Design review of a minibinder against Cas2

The target was the CRISPR-associated endoribonuclease Cas2 from Planococcaceae.

Target sequence: MRLLVFFDLPVDTSNDRKNYRKFRKFLIENGYMMVQYSIYAKIILNHSVLAYQKKKLMDQVPRKGTVDLLLITEKQYAGMERVTSMKKEAAQIASVERIIEL

Starting binder sequence: SEEAYVNEVKELKEKHKRFAKLAESGKLSIDSLEEVVDLLEEPKISYEHIIKADISEKLRKEAKKQKKKLLKSLERAKEILEEKKAAN

Folding the sequences together gives this model.
């Protein structure tokens, strides 16, 4: 199973950007891996671990913005398709600049 | 259960290769290159979590091997960043 975390956090102010980086750092340090911008996934081995992981995540969610959770099976996760037709390098540069963003 | 970790190692390998190639492209600003260096640090932490997990020794050895490759890519990306800073 994978616990997907989708977040849409403000980055308008210096404090907003600090909270954004802090939340992303929390996710990585707790075993989440970036799937896409603002989409992280953690391997969940059993149901008892899920409740603890959700509570730990909820304690770290910033007050501004939105955070959505979705539990999916490993088969569903492995079935993810990338359907972009853009040149891969151009898309990656744009993605990096959006993370830095003002 | 180990299948999830196998898939994650495969994804991390693709990710660190992608960011390393992007860092070496010569097309990034200093700020973008600093972010790419930070993004290369994420797979390092992720490999460390996998290495500590309840997995086979075969997969643990593969994760350690890929972490070593990542560390070389991270070192190279930092060198490019410093060269670019020095040129300004």
């Amino acid at each position: 199973m994978r616990l997907l975390v989708f977040f849409d956090l403000p980055v308008d102010t210096s404090n907003d950007r600090k909270n954004y980086r802090k939340f992303r750092k929390f996710l990585i340090e707790n075993g989440y891996m970036m799937v896409q911008y603002s989409i992280y996934a953690k391997i969940i081995l059993n149901h008892s671990v899920l409740a603890y992981q959700k509570k730990k995540l909820m304690d770290q969610v910033p007050r501004k913005g939105t955070v959505d959770l979705l539990l999916i099976t490993e088969k569903q996760y492995a079935g993810m398709e990338r359907v972009t037709s853009m040149k891969k390098e151009a898309a990656q540069i744009a993605s990096v600049e959006r993370i830095i963003e003002l | 259960s180990e299948e999830a970790y196998v898939n994650e190692v495969k994804e991390l390998k693709e990710k660190h290769k992608r960011f390393a190639k992007l860092a070496e492209s010569g097309k990034l600003s200093i700020d973008s290159l600093e972010e790419v260096v930070d993004l290369l640090e994420e797979p390092k932490i992720s490999y460390e979590h996998i290495i500590k997990a309840d997995i086979s020794e075969k997969l643990r050895k593969e994760a350690k091997k890929q972490k070593k490759k990542l560390l070389k890519s991270l070192e190279r990306a930092k060198e490019i960043l410093e060269e670019k800073k020095a040129a300004n």

All structures described here, and all gains, losses and neutral effects on binding, were computed rather than measured.

The first step made the binder mutations Glu8Ser and Glu42Met, and as far as predicted binding went, the pair was beneficial. In the binder's first helix, Ser8 replaced a salt bridge to target Arg2 with a hydrogen bond, stayed against target Met33 and let go of target Ile43. In the second helix, Glu42 had paired with target Arg24 and hydrogen-bonded to target Tyr40. Met42 instead lay against the target's Arg24, Ile28, Met34 and Tyr40, a largely nonpolar patch that plausibly suited a flexible, greasy side chain. Neither mutation was tested alone. The variant became the parent, the best design so far and the basis for further mutations.

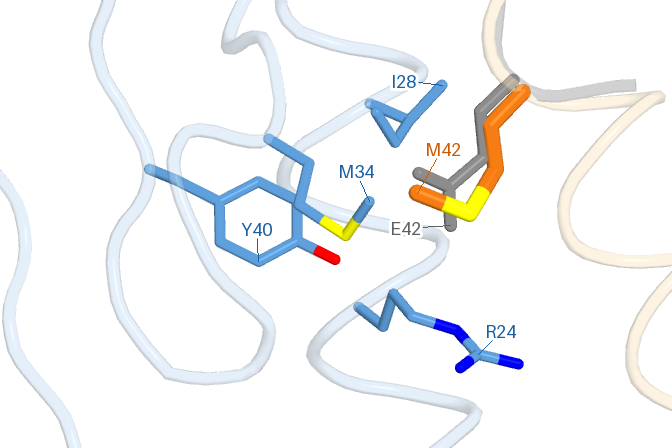
Glu42Met beside target Arg24, Ile28, Met34 and Tyr40, with the old side chain in gray, the new one in orange and target residues in blue. Throughout, dashed lines are the polar contacts of just the one model drawn; the text goes by what most predictions agree on, which may be fewer bonds.

Ser8Thr with His49Ala likely made the binder far looser than the parent. No reliable complex emerged, so the new contacts were unknown. Threonine added a branch beside target Arg2 and Met33, while alanine removed the ring that had rested on target Gly31. Either could have been responsible.

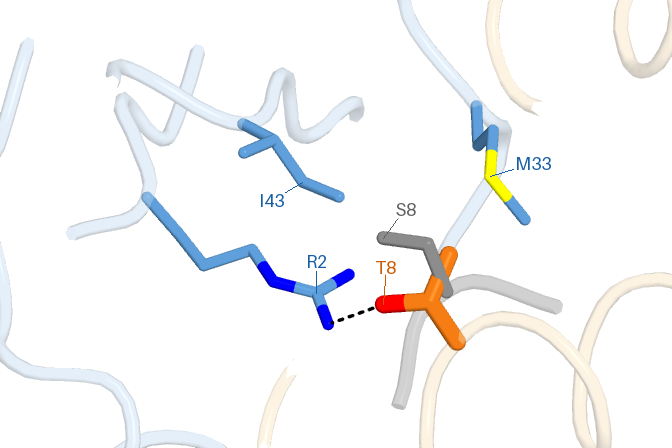
Ser8Thr with target Arg2, Met33 and Ile43.

The Ser32Gly and Ser46Asn variant showed better predicted binding. Both positions lay in the second helix, and position 32 only grazed the target before and after. Ser46 had also been marginal, but the longer Asn46 hydrogen-bonded to the backbone of target Tyr32 and leaned on target Met33. That extra reach may have explained the gain, although binder Ser29 also acquired a hydrogen bond to target Glu97. Both mutations were carried forward.

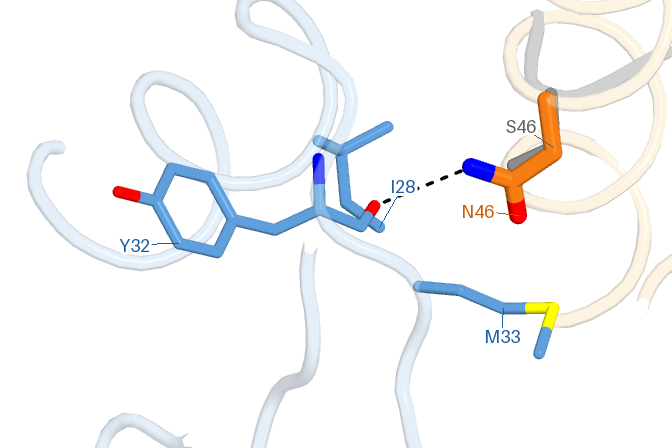
Ser46Asn with target Ile28, Tyr32 and Met33.

The next step combined Tyr5Asn, Arg18Tyr, Glu35Phe and Leu39Trp, and the computed verdict was strongly destabilizing for binding. The variant could not be placed with confidence. In the parent, Tyr5 had covered target Ile43, Arg18 had touched target Gln92, Glu35 had paired with target Arg24, and Leu39 had met target Met34 and Tyr37. Lost charge pairing and excess bulk were both possible causes.

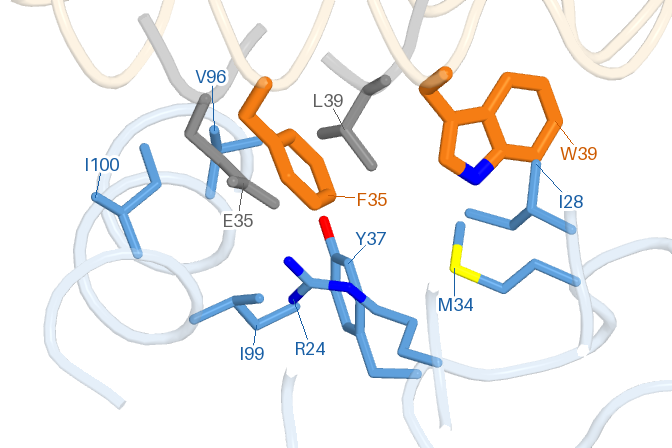
Glu35Phe and Leu39Trp with target Arg24, Met34, Tyr37, Val96 and Ile99.

Upon Tyr5Glu, Leu12Gln, Glu35Asp and His49Asn, the complex was predicted to form far less readily, and its arrangement was uncertain. Polar groups replaced the binder side chains that had covered target Ile43 and Met33. Asp35 kept the charge but had less reach toward target Arg24, and Asn49 lacked the ring that had bonded to the backbone of target Glu29 and Gly31.

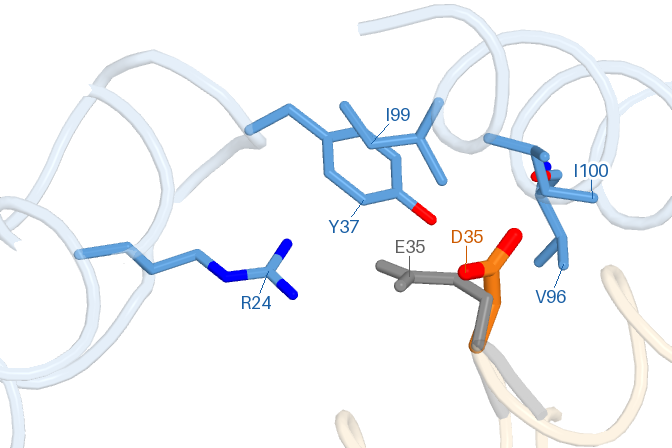
Glu35Asp, with the variant laid onto the parent's pose, near target Arg24, Val96 and Ile99.

Under Leu39Thr and Met42Lys, modelled binding was much worse. The short Thr39 scarcely reached target Met34 and Tyr37, which leucine had contacted well. Lys42 still touched target Ile28 but lost target Met34 and brought a positive charge close to target Arg24. Thinner nonpolar contact and charge repulsion probably both mattered.

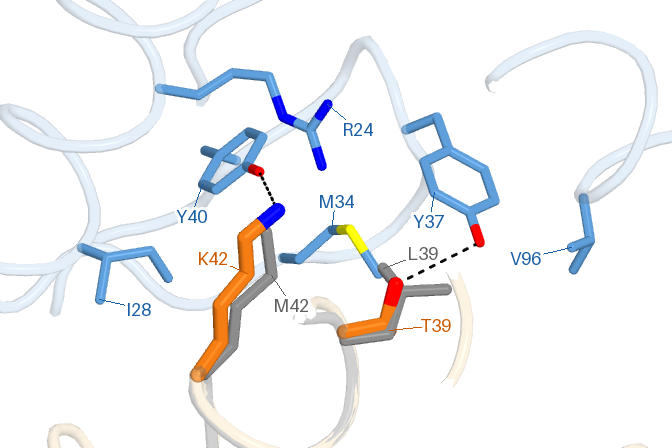
Met42Lys and Leu39Thr with target Arg24, Ile28, Met34 and Tyr37.

For predicted binding, Leu12Tyr with Ile45Tyr was highly detrimental. Binder Leu12 had rested on target Met33 and binder Ile45 on target Ile28. The larger rings may not have fitted these sites, but without a trustworthy model that remained conjecture.

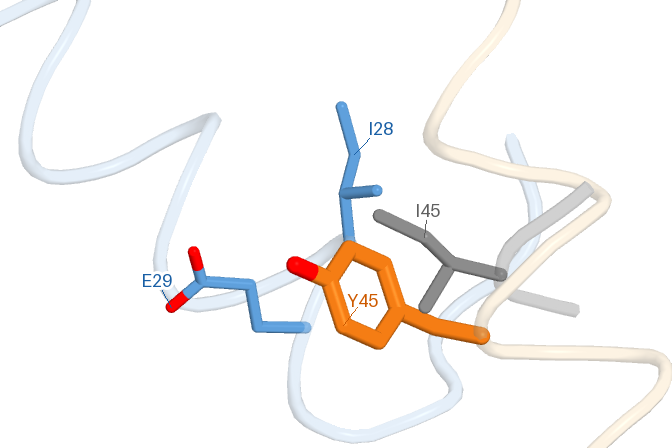
Ile45Tyr with target Ile28 and Glu29.

Ser8Ala with Met42Asp likely left the binder neither tighter nor looser than the parent. Ala8 kept its contact with target Met33 but could not hydrogen-bond to target Arg2, which paired with binder Glu11 instead. Asp42 gave up target Met34, kept target Ile28 and took over the salt bridge to target Arg24 from binder Glu35. Both arginines thus found new partners, which may have offset the losses. The parent was retained.

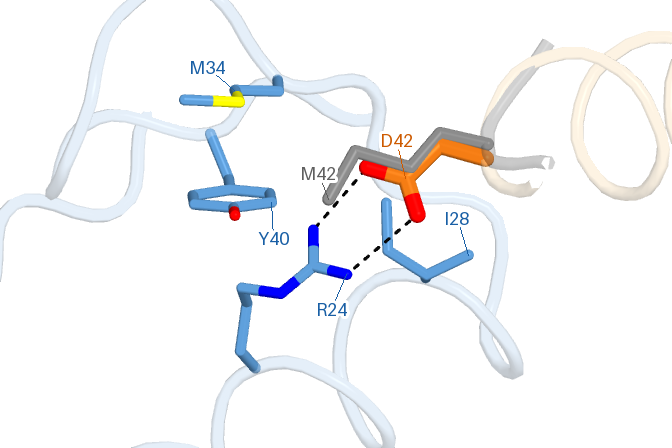
Met42Asp with target Arg24, Ile28, Met34 and Tyr40.

The variant carrying Glu11Asp, Leu22Gln, Glu35Tyr and Asp38Leu showed much poorer predicted binding and had no dependable placement. Asp11 shortened a side chain that had hydrogen-bonded to target Tyr77, and Gln22 made polar a contact with target Gln92 and Ile93. The other two mutations stripped acids from the neighborhood of target Arg24, possibly leaving its charge unmatched.

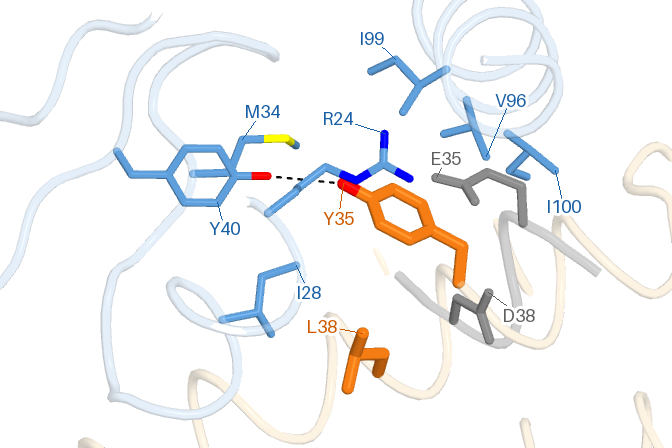
Glu35Tyr and Asp38Leu with target Arg24, Ile28, Val96 and Ile99.

Glu35Trp with Met42Tyr was computed to be strongly destabilizing for binding. Trp35 spread over target Val96, Ile99 and Ile100 but forfeited the salt bridge to target Arg24. Tyr42 kept only target Ile28, losing methionine's contacts with target Arg24 and Met34. The added aromatic surface apparently did not make up for abandoning the arginine.

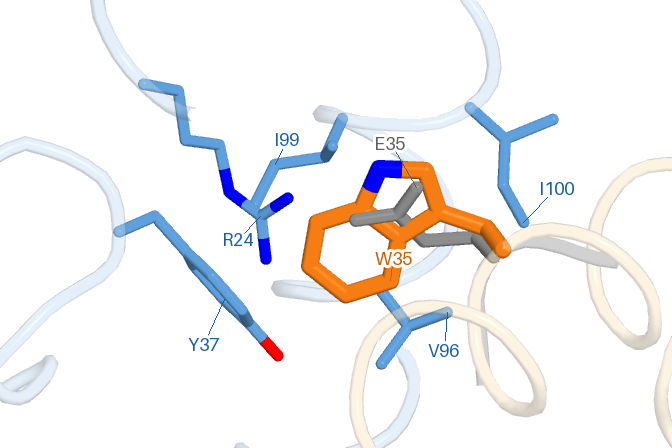
Glu35Trp with target Arg24, Val96, Ile99 and Ile100.

With Lys27Arg and Leu28Ala, in the loop after the binder's first helix, the complex was expected to form less readily. Lys27 had paired with target Glu89 and lain along target Ile93, while Leu28 had touched target Ile93 and Glu97. Neither replacement held a lasting contact, even though arginine preserved the charge, and binder Ser29 lost its hydrogen bonds to target Glu97. The loop seemed to grip as a unit.

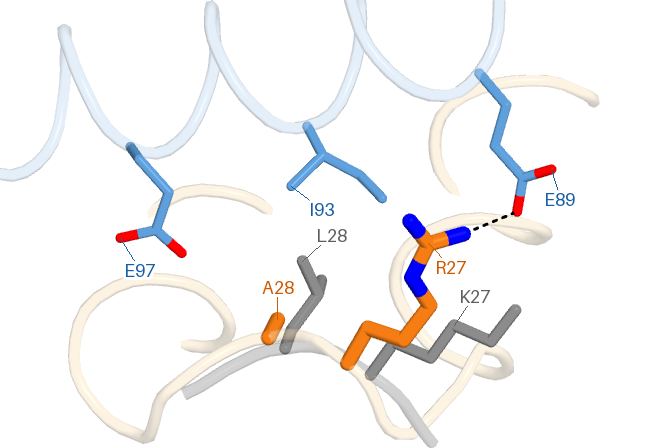
Lys27Arg and Leu28Ala with target Glu89, Ile93 and Glu97.

Under Lys27Asn and Gly32Trp, predicted binding was far worse. The short, neutral Asn27 lost target Glu89 and Ile93, and Trp32 found no stable contact for all its size. Binder Leu22, Leu28 and Ser29 also lost contacts with target Gln92, Ile93 and Glu97, respectively, suggesting that the whole region had been pried away.

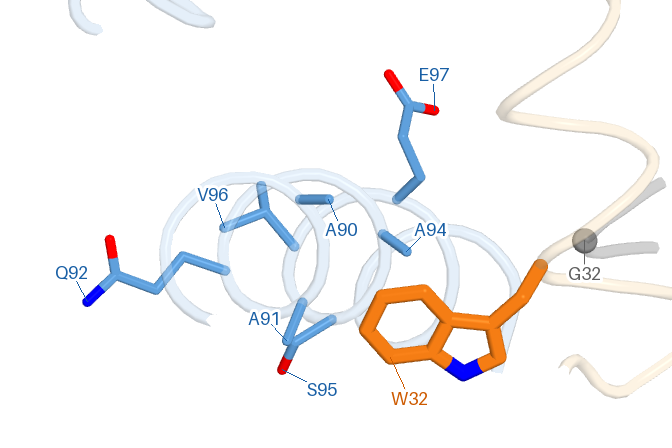
Gly32Trp with target Gln92, Ala94, Ser95, Val96 and Glu97.

As far as modelled binding went, Lys15Thr with Glu35Val was very detrimental. Lys15 had hydrogen-bonded to the backbone of target Met34, whereas Thr15, presumably too short, only touched target Met33. Val35 contacted target Val96, Ile99 and Ile100 but could not pair with target Arg24. Binder Asn7 and Ser8 also lost their hydrogen bonds to target Glu74 and Arg2.

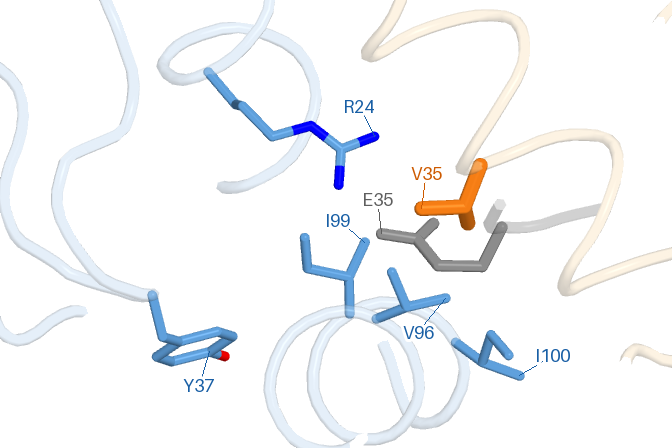
Glu35Val with target Arg24, Val96, Ile99 and Ile100.

Val36Phe with Asn46Ile likely gave a much looser binder than the parent, and the prediction settled on no credible arrangement. Phenylalanine may have crowded the spot where binder Val36 met target Val96. Isoleucine had no side-chain group able to reproduce the hydrogen bond from Asn46 to the backbone of target Tyr32.

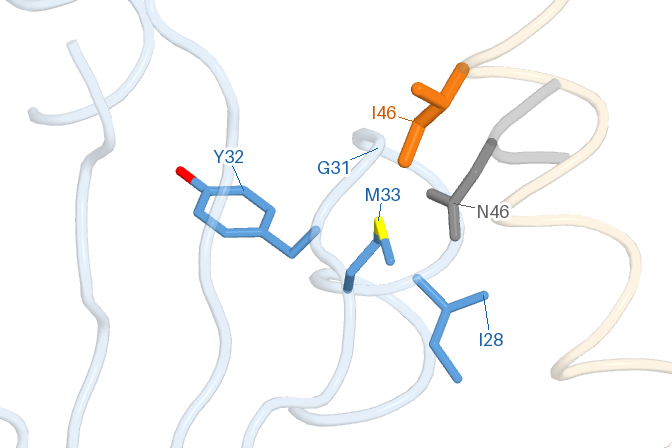
Asn46Ile with target Ile28, Gly31, Tyr32 and Met33.

The Ala4Ser and Lys21His variant showed poorer predicted binding. Ser4, early in the first helix, kept alanine's contacts with target Arg2, Ile43 and Glu74 and added a hydrogen bond to Glu74. Position 21 remained at the fringe of target Glu89. Binder His49 lost its bond to the backbone of target Glu29, but the local contacts did not explain the decline.

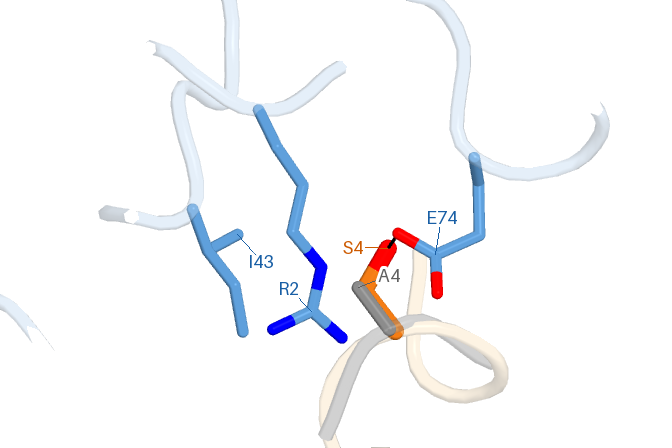
Ala4Ser with target Arg2, Ile43 and Glu74.

For Leu12Tyr with Leu28Gln, the computed verdict was a large destabilization of binding. Tyr12 still touched target Met33, but the binder shifted. Gln28 left target Ile93 and Glu97 for target Ile100 and Glu101, hydrogen-bonding to the latter's backbone, while binder Ser8 and Glu11 slipped off target Met33. The new contacts near the end of the target chain seemed a poor exchange for the original fit.

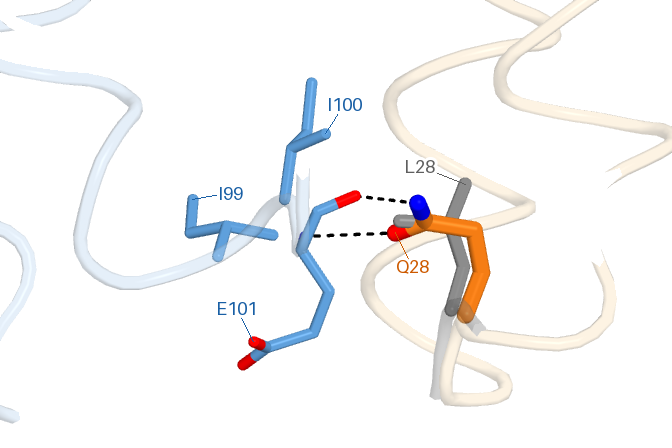
Leu28Gln, with the parent laid onto the variant's pose, near target Ile99, Ile100 and Glu101.

Upon Glu11Gln, Lys15Gln, Leu39Phe and Pro43Ile, the complex was predicted to form more readily. Gln11 preserved the contacts with target Met33 and Tyr77, and Gln15 kept the hydrogen bond to the backbone of target Met34, so neither bond needed a charge. Phe39 retained target Met34 and Tyr37 and extended to target Ile99, plausibly filling that nonpolar site better. Binder position 43 stayed off the interface, though removing a proline may have steadied the second helix. Binder Glu35 also gained a salt bridge to target Arg21. No single mutation could be credited, and all four entered the new parent.

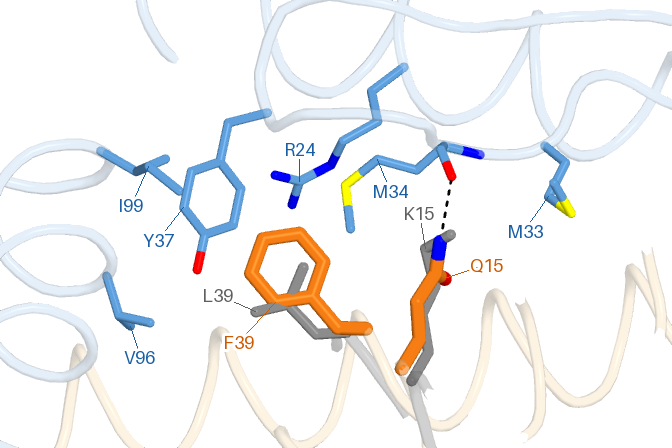
Leu39Phe and Lys15Gln with target Met33, Met34, Tyr37 and Ile99.

Under Glu3Val, Ser8His, Lys21Arg and Glu35Leu, expected binding was far worse. Binder positions 3 and 21 contributed little before or after. His8 kept the hydrogen bond to target Arg2 and added contact with target Met33 and Ile43, although binder Asn7 lost target Glu74. Leu35 lay against target Ile99 and Ile100 but surrendered the salt bridges to target Arg21 and Arg24, perhaps the costliest change.

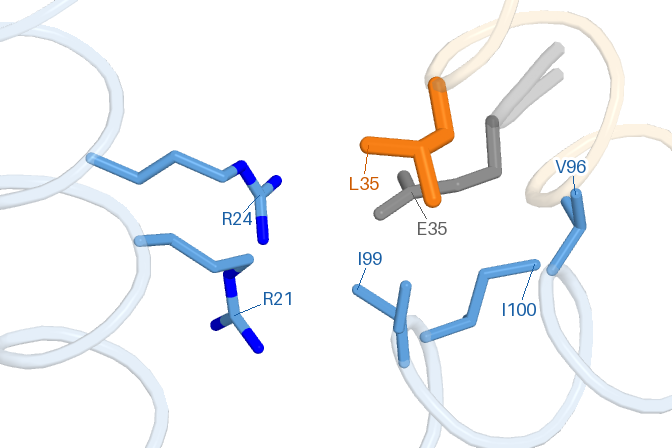
Glu35Leu with target Arg21, Arg24, Val96, Ile99 and Ile100.

In terms of predicted binding, Val36Ile with Phe39Glu was strongly detrimental. Ile36 touched target Val96 just as valine had. Glu39 formed a salt bridge with target Arg24 but vacated target Met34, Tyr37 and Ile99, and binder Glu35 lost target Arg21. Another acid near the arginine apparently could not replace the ring's nonpolar contacts.

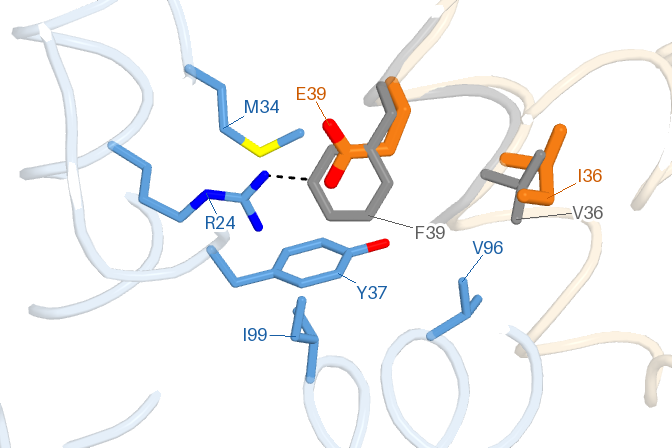
Phe39Glu and Val36Ile with target Arg24, Met34, Tyr37, Val96 and Ile99.

The best design overall carried Glu8Ser, Glu11Gln, Lys15Gln, Ser32Gly, Leu39Phe, Glu42Met, Pro43Ile and Ser46Asn. It was predicted to bind far better than the starting binder, with a confidently modelled interface.

Final binder sequence: SEEAYVNSVKQLKEQHKRFAKLAESGKLSIDGLEEVVDFLEMIKINYEHIIKADISEKLRKEAKKQKKKLLKSLERAKEILEEKKAAN

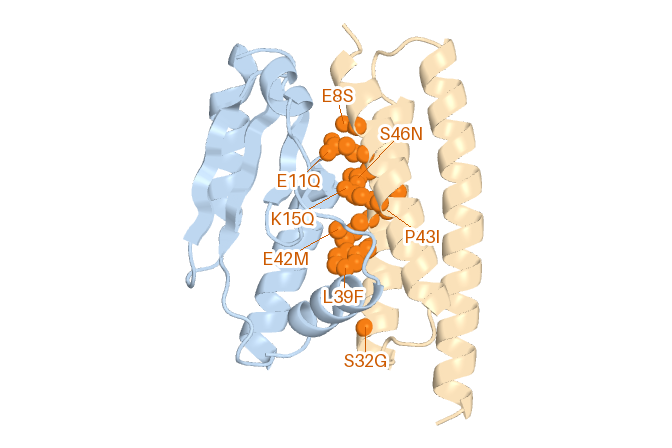
The final complex, with the target in pale blue, the binder in pale orange and side chains that differ from the start as orange spheres.

Taken together, the predictions favored a nonpolar center bordered by well-placed polar groups, although mutations always came in sets and single-position preferences were inferred. The center was binder Phe39 against target Met34, Tyr37 and Ile99, with Met42 and Ile45 over target Ile28, Leu12 on target Met33 and Phe19 on target Met34 and Tyr37. Position 42 also accommodated an acid facing target Arg24. At the border, the models favored binder Glu35 paired with target Arg21 and Arg24, supported by Asp38. Every variant that replaced Glu35 fared far worse, even with aspartate.

The models also favored side chains able to reach the target's backbone, namely binder Gln15 to Met34, Asn46 to Tyr32 and His49 to Glu29. Small residues at binder positions 4 and 8 sat well beside target Arg2, as did glutamine at position 11 beside target Tyr77. Binder Leu22, Lys27, Leu28 and Ser29 held the target's stretch from Glu89 to Glu97. The predictions argued against a positive charge at binder position 42, short or acidic side chains at 39, loss of the loop's lysine and leucine, and large aromatics at 12, 32, 35, 36, 42 or 45.